# A nanobody against a DUF2288 domain

Our target was a DUF2288 domain-containing protein from Cyanobacteriota: MSDLRAELTQSVDEAEWEWLIPHVQRDAVILVTPGLSLVDVGEALASDNSQSVQQWIDEQLITKPSIDQVGKWNGDRQKRFHTLILQPFVLVQEIAA

We started from this nanobody: QVQLVESGGGSVQPGESLRLSCQASGRISDFYAMAWYRQAPGKQRELVARITGTVLIIYGDSAWGRFTISRDNTRNTVYLQMTSLNVEDTAVYYCNGGLLDLPGSITLGEYWGRGTQVTVSS

A model of the two together, with the target as the first chain:
């Protein structure tokens, strides 16, 4: 395998909230704070860097979408997100308006 | 309660092939990553191959070009196809799974199998 980060970067895509709704319903969406790189999170998961992942969990930099946030986004189904699919999960990050 | 059980190990001669399998007693579909590690006597455990999601694969230096990891969630199984085996591949091979448990808050978990012995000797 060549460059893990390059492969992850090529896998980042964009999606509207409407596409994400079924994945939220199956508890598969992981929300990444704007200050943390989606690719950094993907790399840590793919390379078994559990120390970084645990730290981000503890600091609430990666979280489940809250009930209030889901309710808000359900009213704005065209809201766009960066996505990185790491089955069974989808990592998502809001795109600035 | 998830248990990972390896199979397919055994003794072979240099140049031969083996296929290892790892099955979960629960569902592997909840694992974001599955991996094979190995440990030879007197050595540290090392990564052989890791598949994250269904398509993102990394290989350890010792496995490059000779081994292939694959994951079949419908069969609840991860495989390691080993070819061109040599005596340096002699080790206990361990299945590993990474889990993110999302009901409630996110919890990171890790599971290991008991290992399967692979011996390469002439």
């Amino acid at each position: 395998m060549s460059d893990l980060r390059a492969e992850l970067t090529q896998s980042v895509d964009e999606a509207e909230w409407e596409w994400l709704i079924p994945h939220v319903q199956r508890d598969a969406v992981i929300l990444v704070t704007p200050g943390l790189s989606l690719v950094d999170v993907g790399e840590a998961l793919a390379s078994d860097n559990s120390q970084s992942v645990q730290q981000w969990i503890d600091e609430q930099l990666i979280t489940k979408p809250s009930i209030d946030q889901v309710g808000k986004w359900n009213g704005d189904r065209q809201k766009r997100f960066h996505t990185l699919i790491l089955q069974p999960f989808v990592l998502v990050q809001e795109i600035a308006a | 309660q998830v248990q990972l059980v390896e199979s397919g190990g055994g003794s072979v001669q240099p140049g031969e092939s083996l296929r290892l399998s790892c099955q979960a007693s629960g569902r592997i579909s909840d694992f974001y990553a599955m991996a094979w590690y190995r440990q030879a006597p007197g050595k540290q455990r090392e990564l052989v191959a890791r598949i994250t999601g269904t398509v993102l694969i990394i290989y350890g230096d010792s496995a490059w070009g000779r081994f292939t990891i694959s994951r079949d969630n419908t069969r609840n199984t991860v495989y390691l196809q080993m070819t061109s085996l040599n005596v340096e591949d002699t080790a206990v091979y361990y299945c590993n799974g990474g889990l993110l448990d999302l009901p409630g808050s996110i919890t990171l978990g890790e599971y290991w199998g008991r290992g399967t012995q692979v011996t390469v000797s002439s």

The site combined helical target residues, including L4, L8, L45, A46, V53 and I57, with strand residues I30, L86 and F89, and an acidic loop residue, D48. The binder's CDR1 lay against target L45 and F89, CDR2 reached toward L4 and A46, and CDR3 covered I30 and I57. Binder R50 and framework Y37 held target D48.

All structures and binding outcomes here were computed, and none was measured. Numbering runs sequentially along each chain, without an antibody scheme. Each mutant was compared with the template, the best design so far.

## CDR3 and the acidic loop

The first mutant, T52V with I106L, was predicted to bind more weakly. In CDR2, T52 had rested on target A46, while CDR3's I106 lay against target I57 and T63. The swaps were conservative, but no reliable pose emerged, and neither could be singled out.

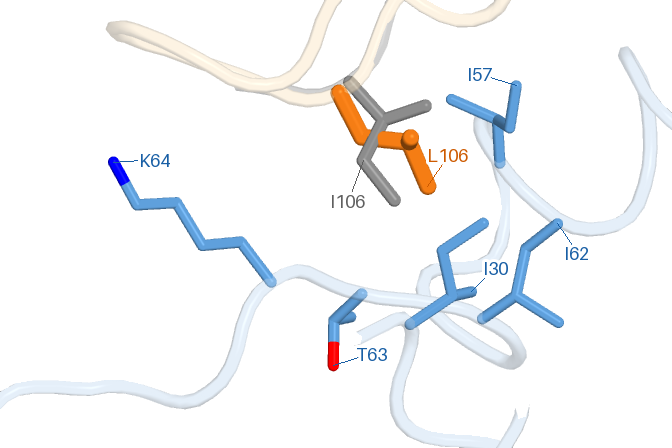
I106L near target I30, I57, I62 and T63, with the old side chain gray, the new one orange and target residues blue. Here and below, any dashes link polar atoms that lie close in one sampled model; the text follows the consensus of the predictions, so the two can differ.

For L99S in CDR3, the predicted effect was negative. L99 had no steady contact with the target, yet the serine mutant could not be placed confidently. Perhaps leucine supported the loop's own shape.

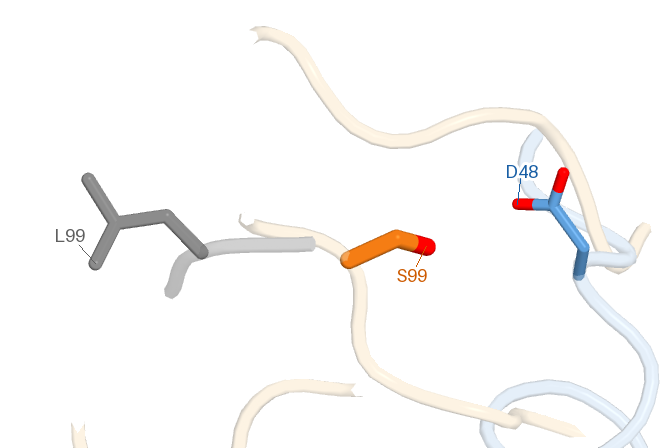
L99S laid onto the earlier pose, with target D48.

Next door, G98K was predicted to bind more tightly. Glycine had made no lasting contact, whereas lysine formed a salt bridge with target D48 and a hydrogen bond to target S50. Binder T52 also gained a hydrogen bond to the target's A46 backbone. A positive charge plausibly suited this spot, where binder E110 sat near the like-charged D48. This mutant became the template.

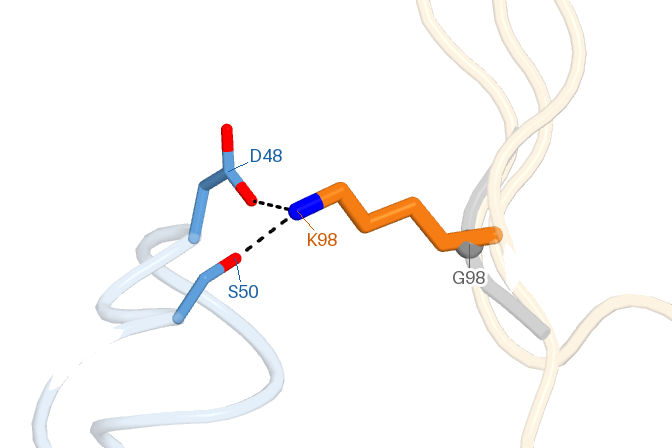
G98K with target D48 and S50.

Combining K98R and I106D had a strongly negative predicted effect, leaving no dependable pose. Arginine kept the charge that had paired with target D48, though in a bulkier form. Aspartate put a charge where isoleucine had met target I57, I62 and T63. Burying it would probably be costly, but the swaps were not tested separately.

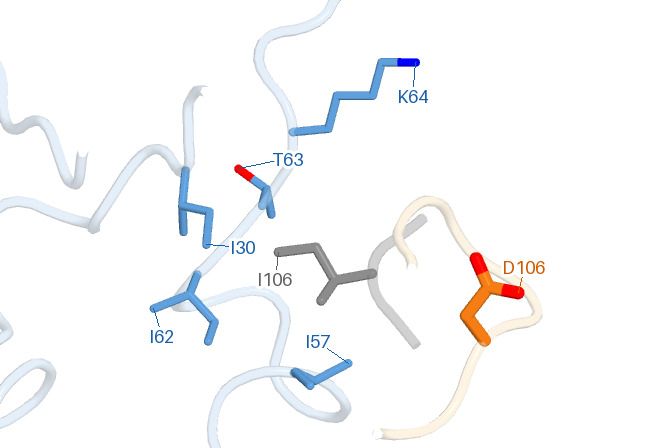
I106D laid onto the earlier pose, with target I30, I57, I62 and T63.

## CDR1, CDR2 and the surface around F89

With L56T and I58P in CDR2, predicted binding was much weaker. L56 had nestled against target L4, E7 and L8, and I58 against S47. Neither replacement kept a steady contact, and binder Y37 lost its hydrogen bond to target D48. Threonine may have been too short, and proline may have distorted the backbone.

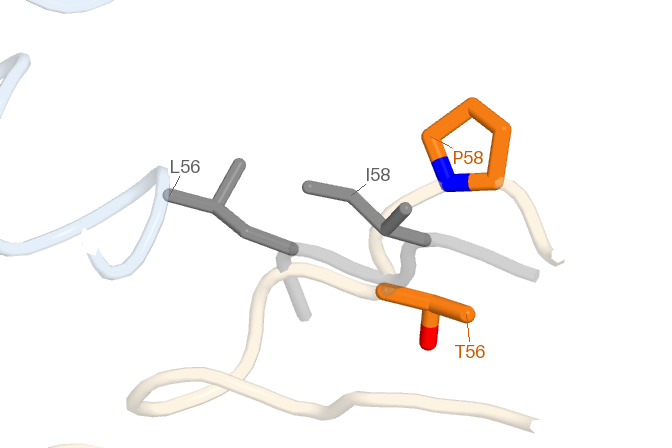
L56T and I58P, with the old binder laid onto the new pose and no target residue near enough to draw.

G53D with L102Y was predicted to bind far more weakly. CDR2's G53 had only grazed target L86 and Q87, while CDR3's L102 lay across target D27, A28, I30 and F89. Both swaps added bulk, so crowding was possible, but there was no trustworthy pose to confirm it.

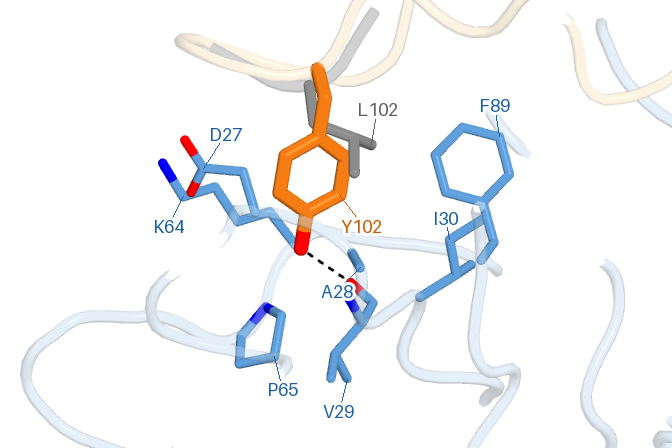
L102Y with target D27, A28, I30, K64 and F89.

On its own, G53N had a large negative predicted effect. Asparagine actually touched target Q87 and hydrogen-bonded to its backbone, though binder T52 lost its bond to target A46. So new contacts were no guarantee of improvement. The loop may have needed glycine's small size or backbone freedom.

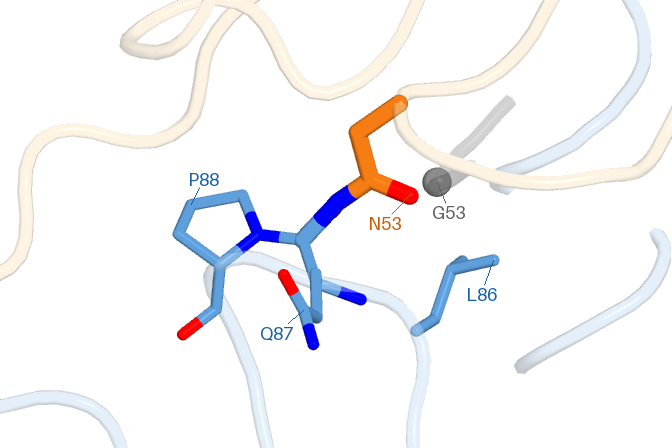
G53N with target L86, Q87 and P88.

Predicted binding was also much weaker for Y32H with G53T. CDR1's Y32 had covered target L45 and F89, and histidine offered them a smaller, more polar ring. Threonine added a branched side chain in place of glycine. Either could explain why the pose became uncertain.

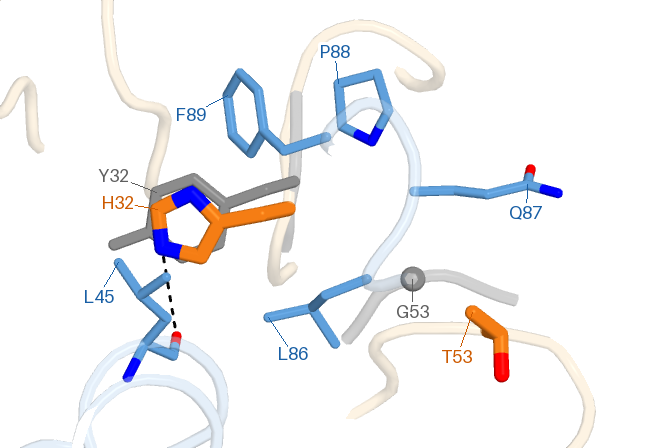
Y32H and G53T with target L45, L86, Q87 and F89.

The CDR1 pair F31Y and Y32M was predicted to bind much more weakly. Position 31 stayed marginal, brushing target P88, and methionine still reached target L45 and F89. Farther off, binder K98 lost its salt bridge to target D48, and CDR2 let go of target L8 and S47. This suggested that the binder had shifted as a whole.

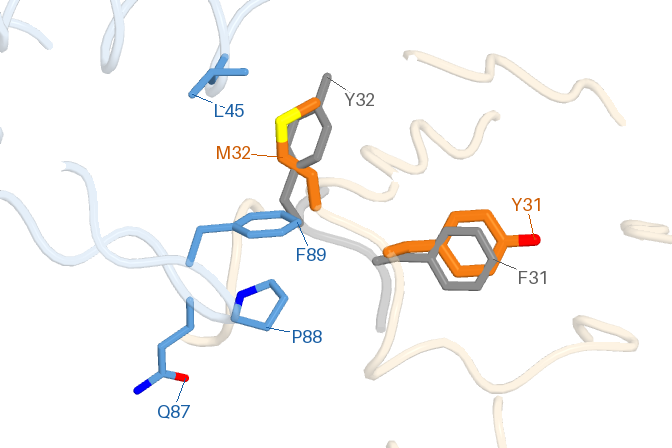
Y32M and F31Y with target L45, Q87, P88 and F89.

For G53H with L100Y, the predicted effect was strongly negative, and no convincing pose was found. CDR3's L100 had leaned on target F89. Tyrosine brought a hydroxyl toward that greasy surface, but the loss of G53 might have been enough by itself.

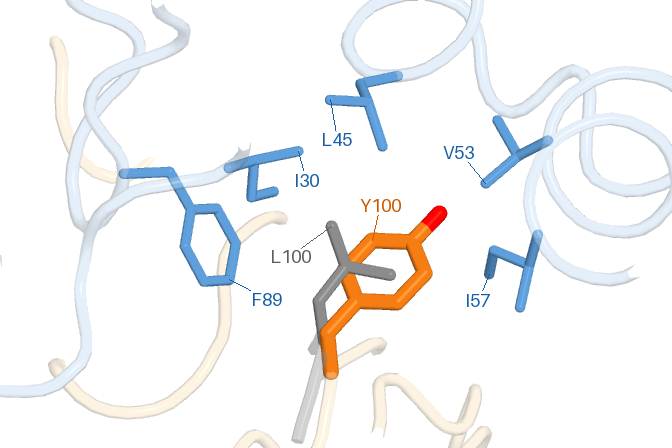
L100Y with target I30, L45, V53, I57 and F89.

D30N with T52Y gave far weaker predicted binding. CDR1's D30 had scarcely touched target P88, whereas T52 sat directly on target A46 and bonded to its backbone. A tyrosine may not have fitted there, although the unresolved pose left that a guess.

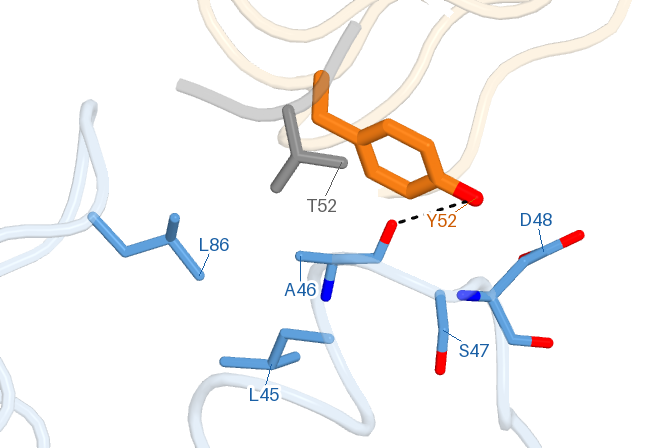
T52Y with target L45, A46, S47, D48 and L86.

T52I with L100H was likewise predicted to bind much more weakly, without a settled pose. Isoleucine was larger than threonine and could not supply its hydroxyl to target A46. Histidine made the partner of target F89 more polar. Either change could have hurt.

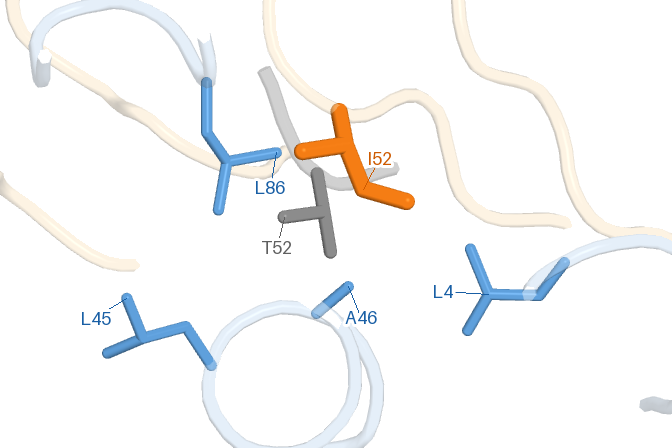
T52I with target L4, L45, A46 and L86.

The predicted effect of L100D with L102F was sharply negative, and again the binder could not be placed reliably. Both leucines had touched target F89. Aspartate was probably a poor partner for that hydrophobic surface, while phenylalanine may have crowded the space by target D27 and I30.

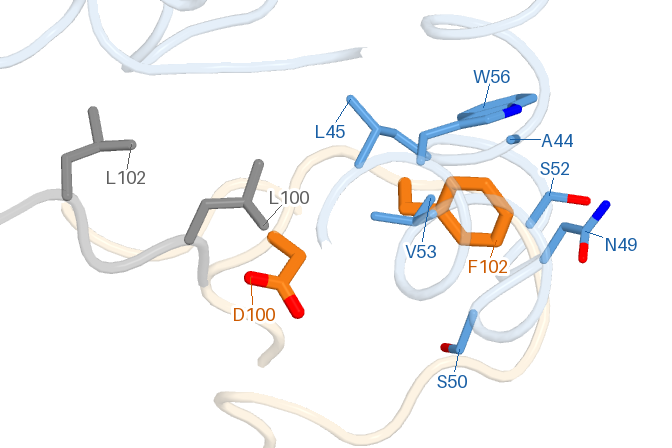
L102F and L100D laid onto the earlier pose, with target L45, N49, S50, V53 and W56.

T52A with L100F was predicted to bind more tightly. Alanine gave up the hydrogen bond but stayed against target A46. Phenylalanine extended leucine's contact with target F89 to I30 and L45, and binder Y32 now reached target L86. A nonpolar ring seemed to fill this patch well, perhaps helped by a smaller residue at 52. The credit could not be divided, and both swaps entered the template.

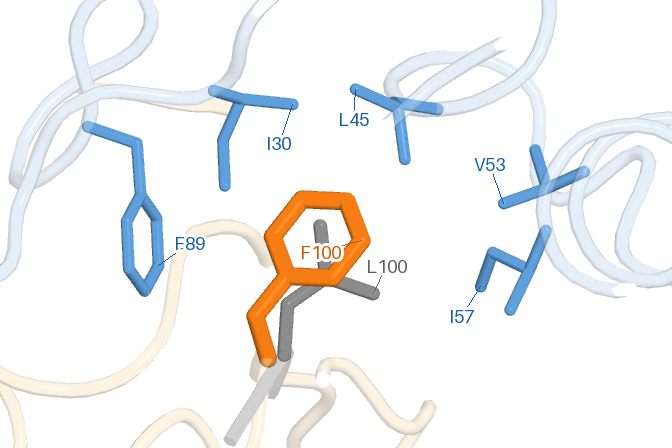
L100F with target I30, L45, V53, I57 and F89.

## The edges of the hydrophobic patch

Y32I with L108Y was predicted to bind far more weakly. Isoleucine retained tyrosine's contacts with target L45, L86 and F89. In CDR3, the new tyrosine spread from target V53 to S50 and I57. Binder L102 slipped off target I30, and K98 fitted less closely against target D48, but the contacts did not readily explain so large a drop.

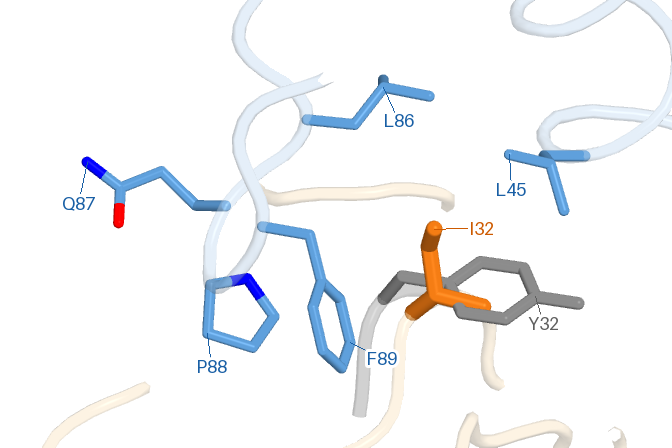
Y32I with target L45, L86, Q87 and F89.

For P103A with I106L in CDR3, the predicted effect was positive. Proline had skimmed target D27, and alanine merely skimmed K64. Leucine kept isoleucine's hold on target I30 and I57 and added I62 and T63. Removing proline may have let the loop settle. Remember that I106L had fared worse alongside T52V, so its value may have depended on its surroundings. Both swaps were carried forward.

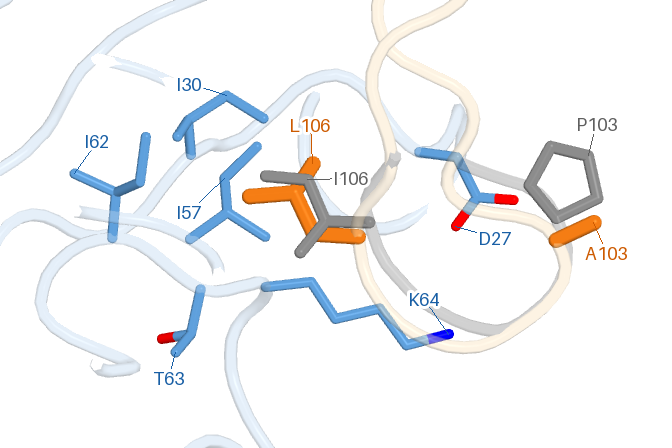
I106L and P103A with target D27, I30, I57, I62, T63 and K64.

G53F was predicted to bind more weakly. Where glycine had made little contact, the ring lay against target L45, A46 and L86. However, binder Y32 lost target L86, T54 lost Q87 and I58 lost S47. The ring apparently gained its place by displacing other residues, and the template kept glycine.

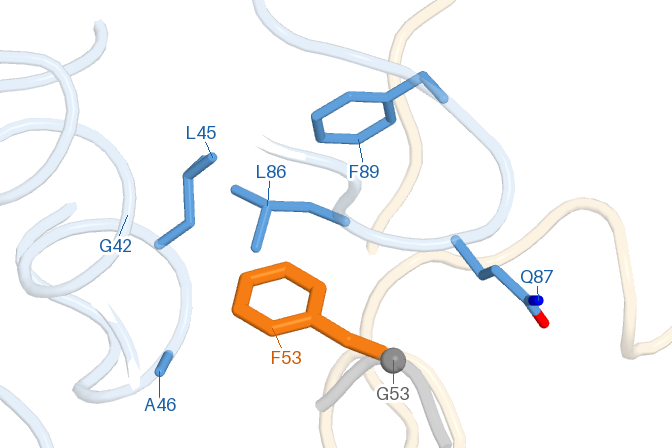
G53F with target L45, A46, L86, Q87 and F89.

## What this surface asked of a binder

The best design carried T52A, G98K, L100F, P103A and I106L: QVQLVESGGGSVQPGESLRLSCQASGRISDFYAMAWYRQAPGKQRELVARIAGTVLIIYGDSAWGRFTISRDNTRNTVYLQMTSLNVEDTAVYYCNGKLFDLAGSLTLGEYWGRGTQVTVSS

It was predicted to bind far more tightly than the start, with a confidently modelled interface.

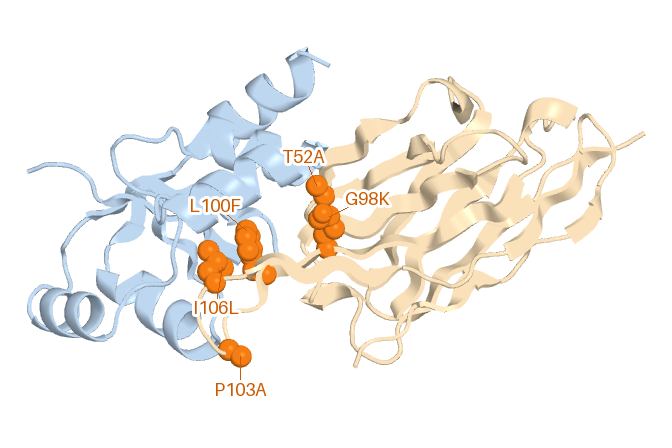
The final complex, with the target pale blue, the binder pale orange and the changed side chains as orange spheres.

The predictions favored positive charge around target D48, supplied by binder R50 and K98, with a hydrogen bond from Y37. K98 was the only gain isolated by a single swap.

They also favored nonpolar cover over target I30, L45, V53, I57 and F89, using aromatic rings at binder positions 32 and 100 and leucines at 102, 106 and 108. The backbone of binder L102 and G104 hydrogen-bonded to target K64. In CDR2, the preferred arrangement was a small residue at 52 against target A46, glycine at 53, and L56 and I58 against the target's helices.

The predictions argued against replacing G53, or putting serine at 99 despite that position's lack of steady contact. On the weaker evidence of paired swaps, they also disfavored larger residues at 52, polar groups at 100, aromatic rings at 102 or 108, and a charge at 106.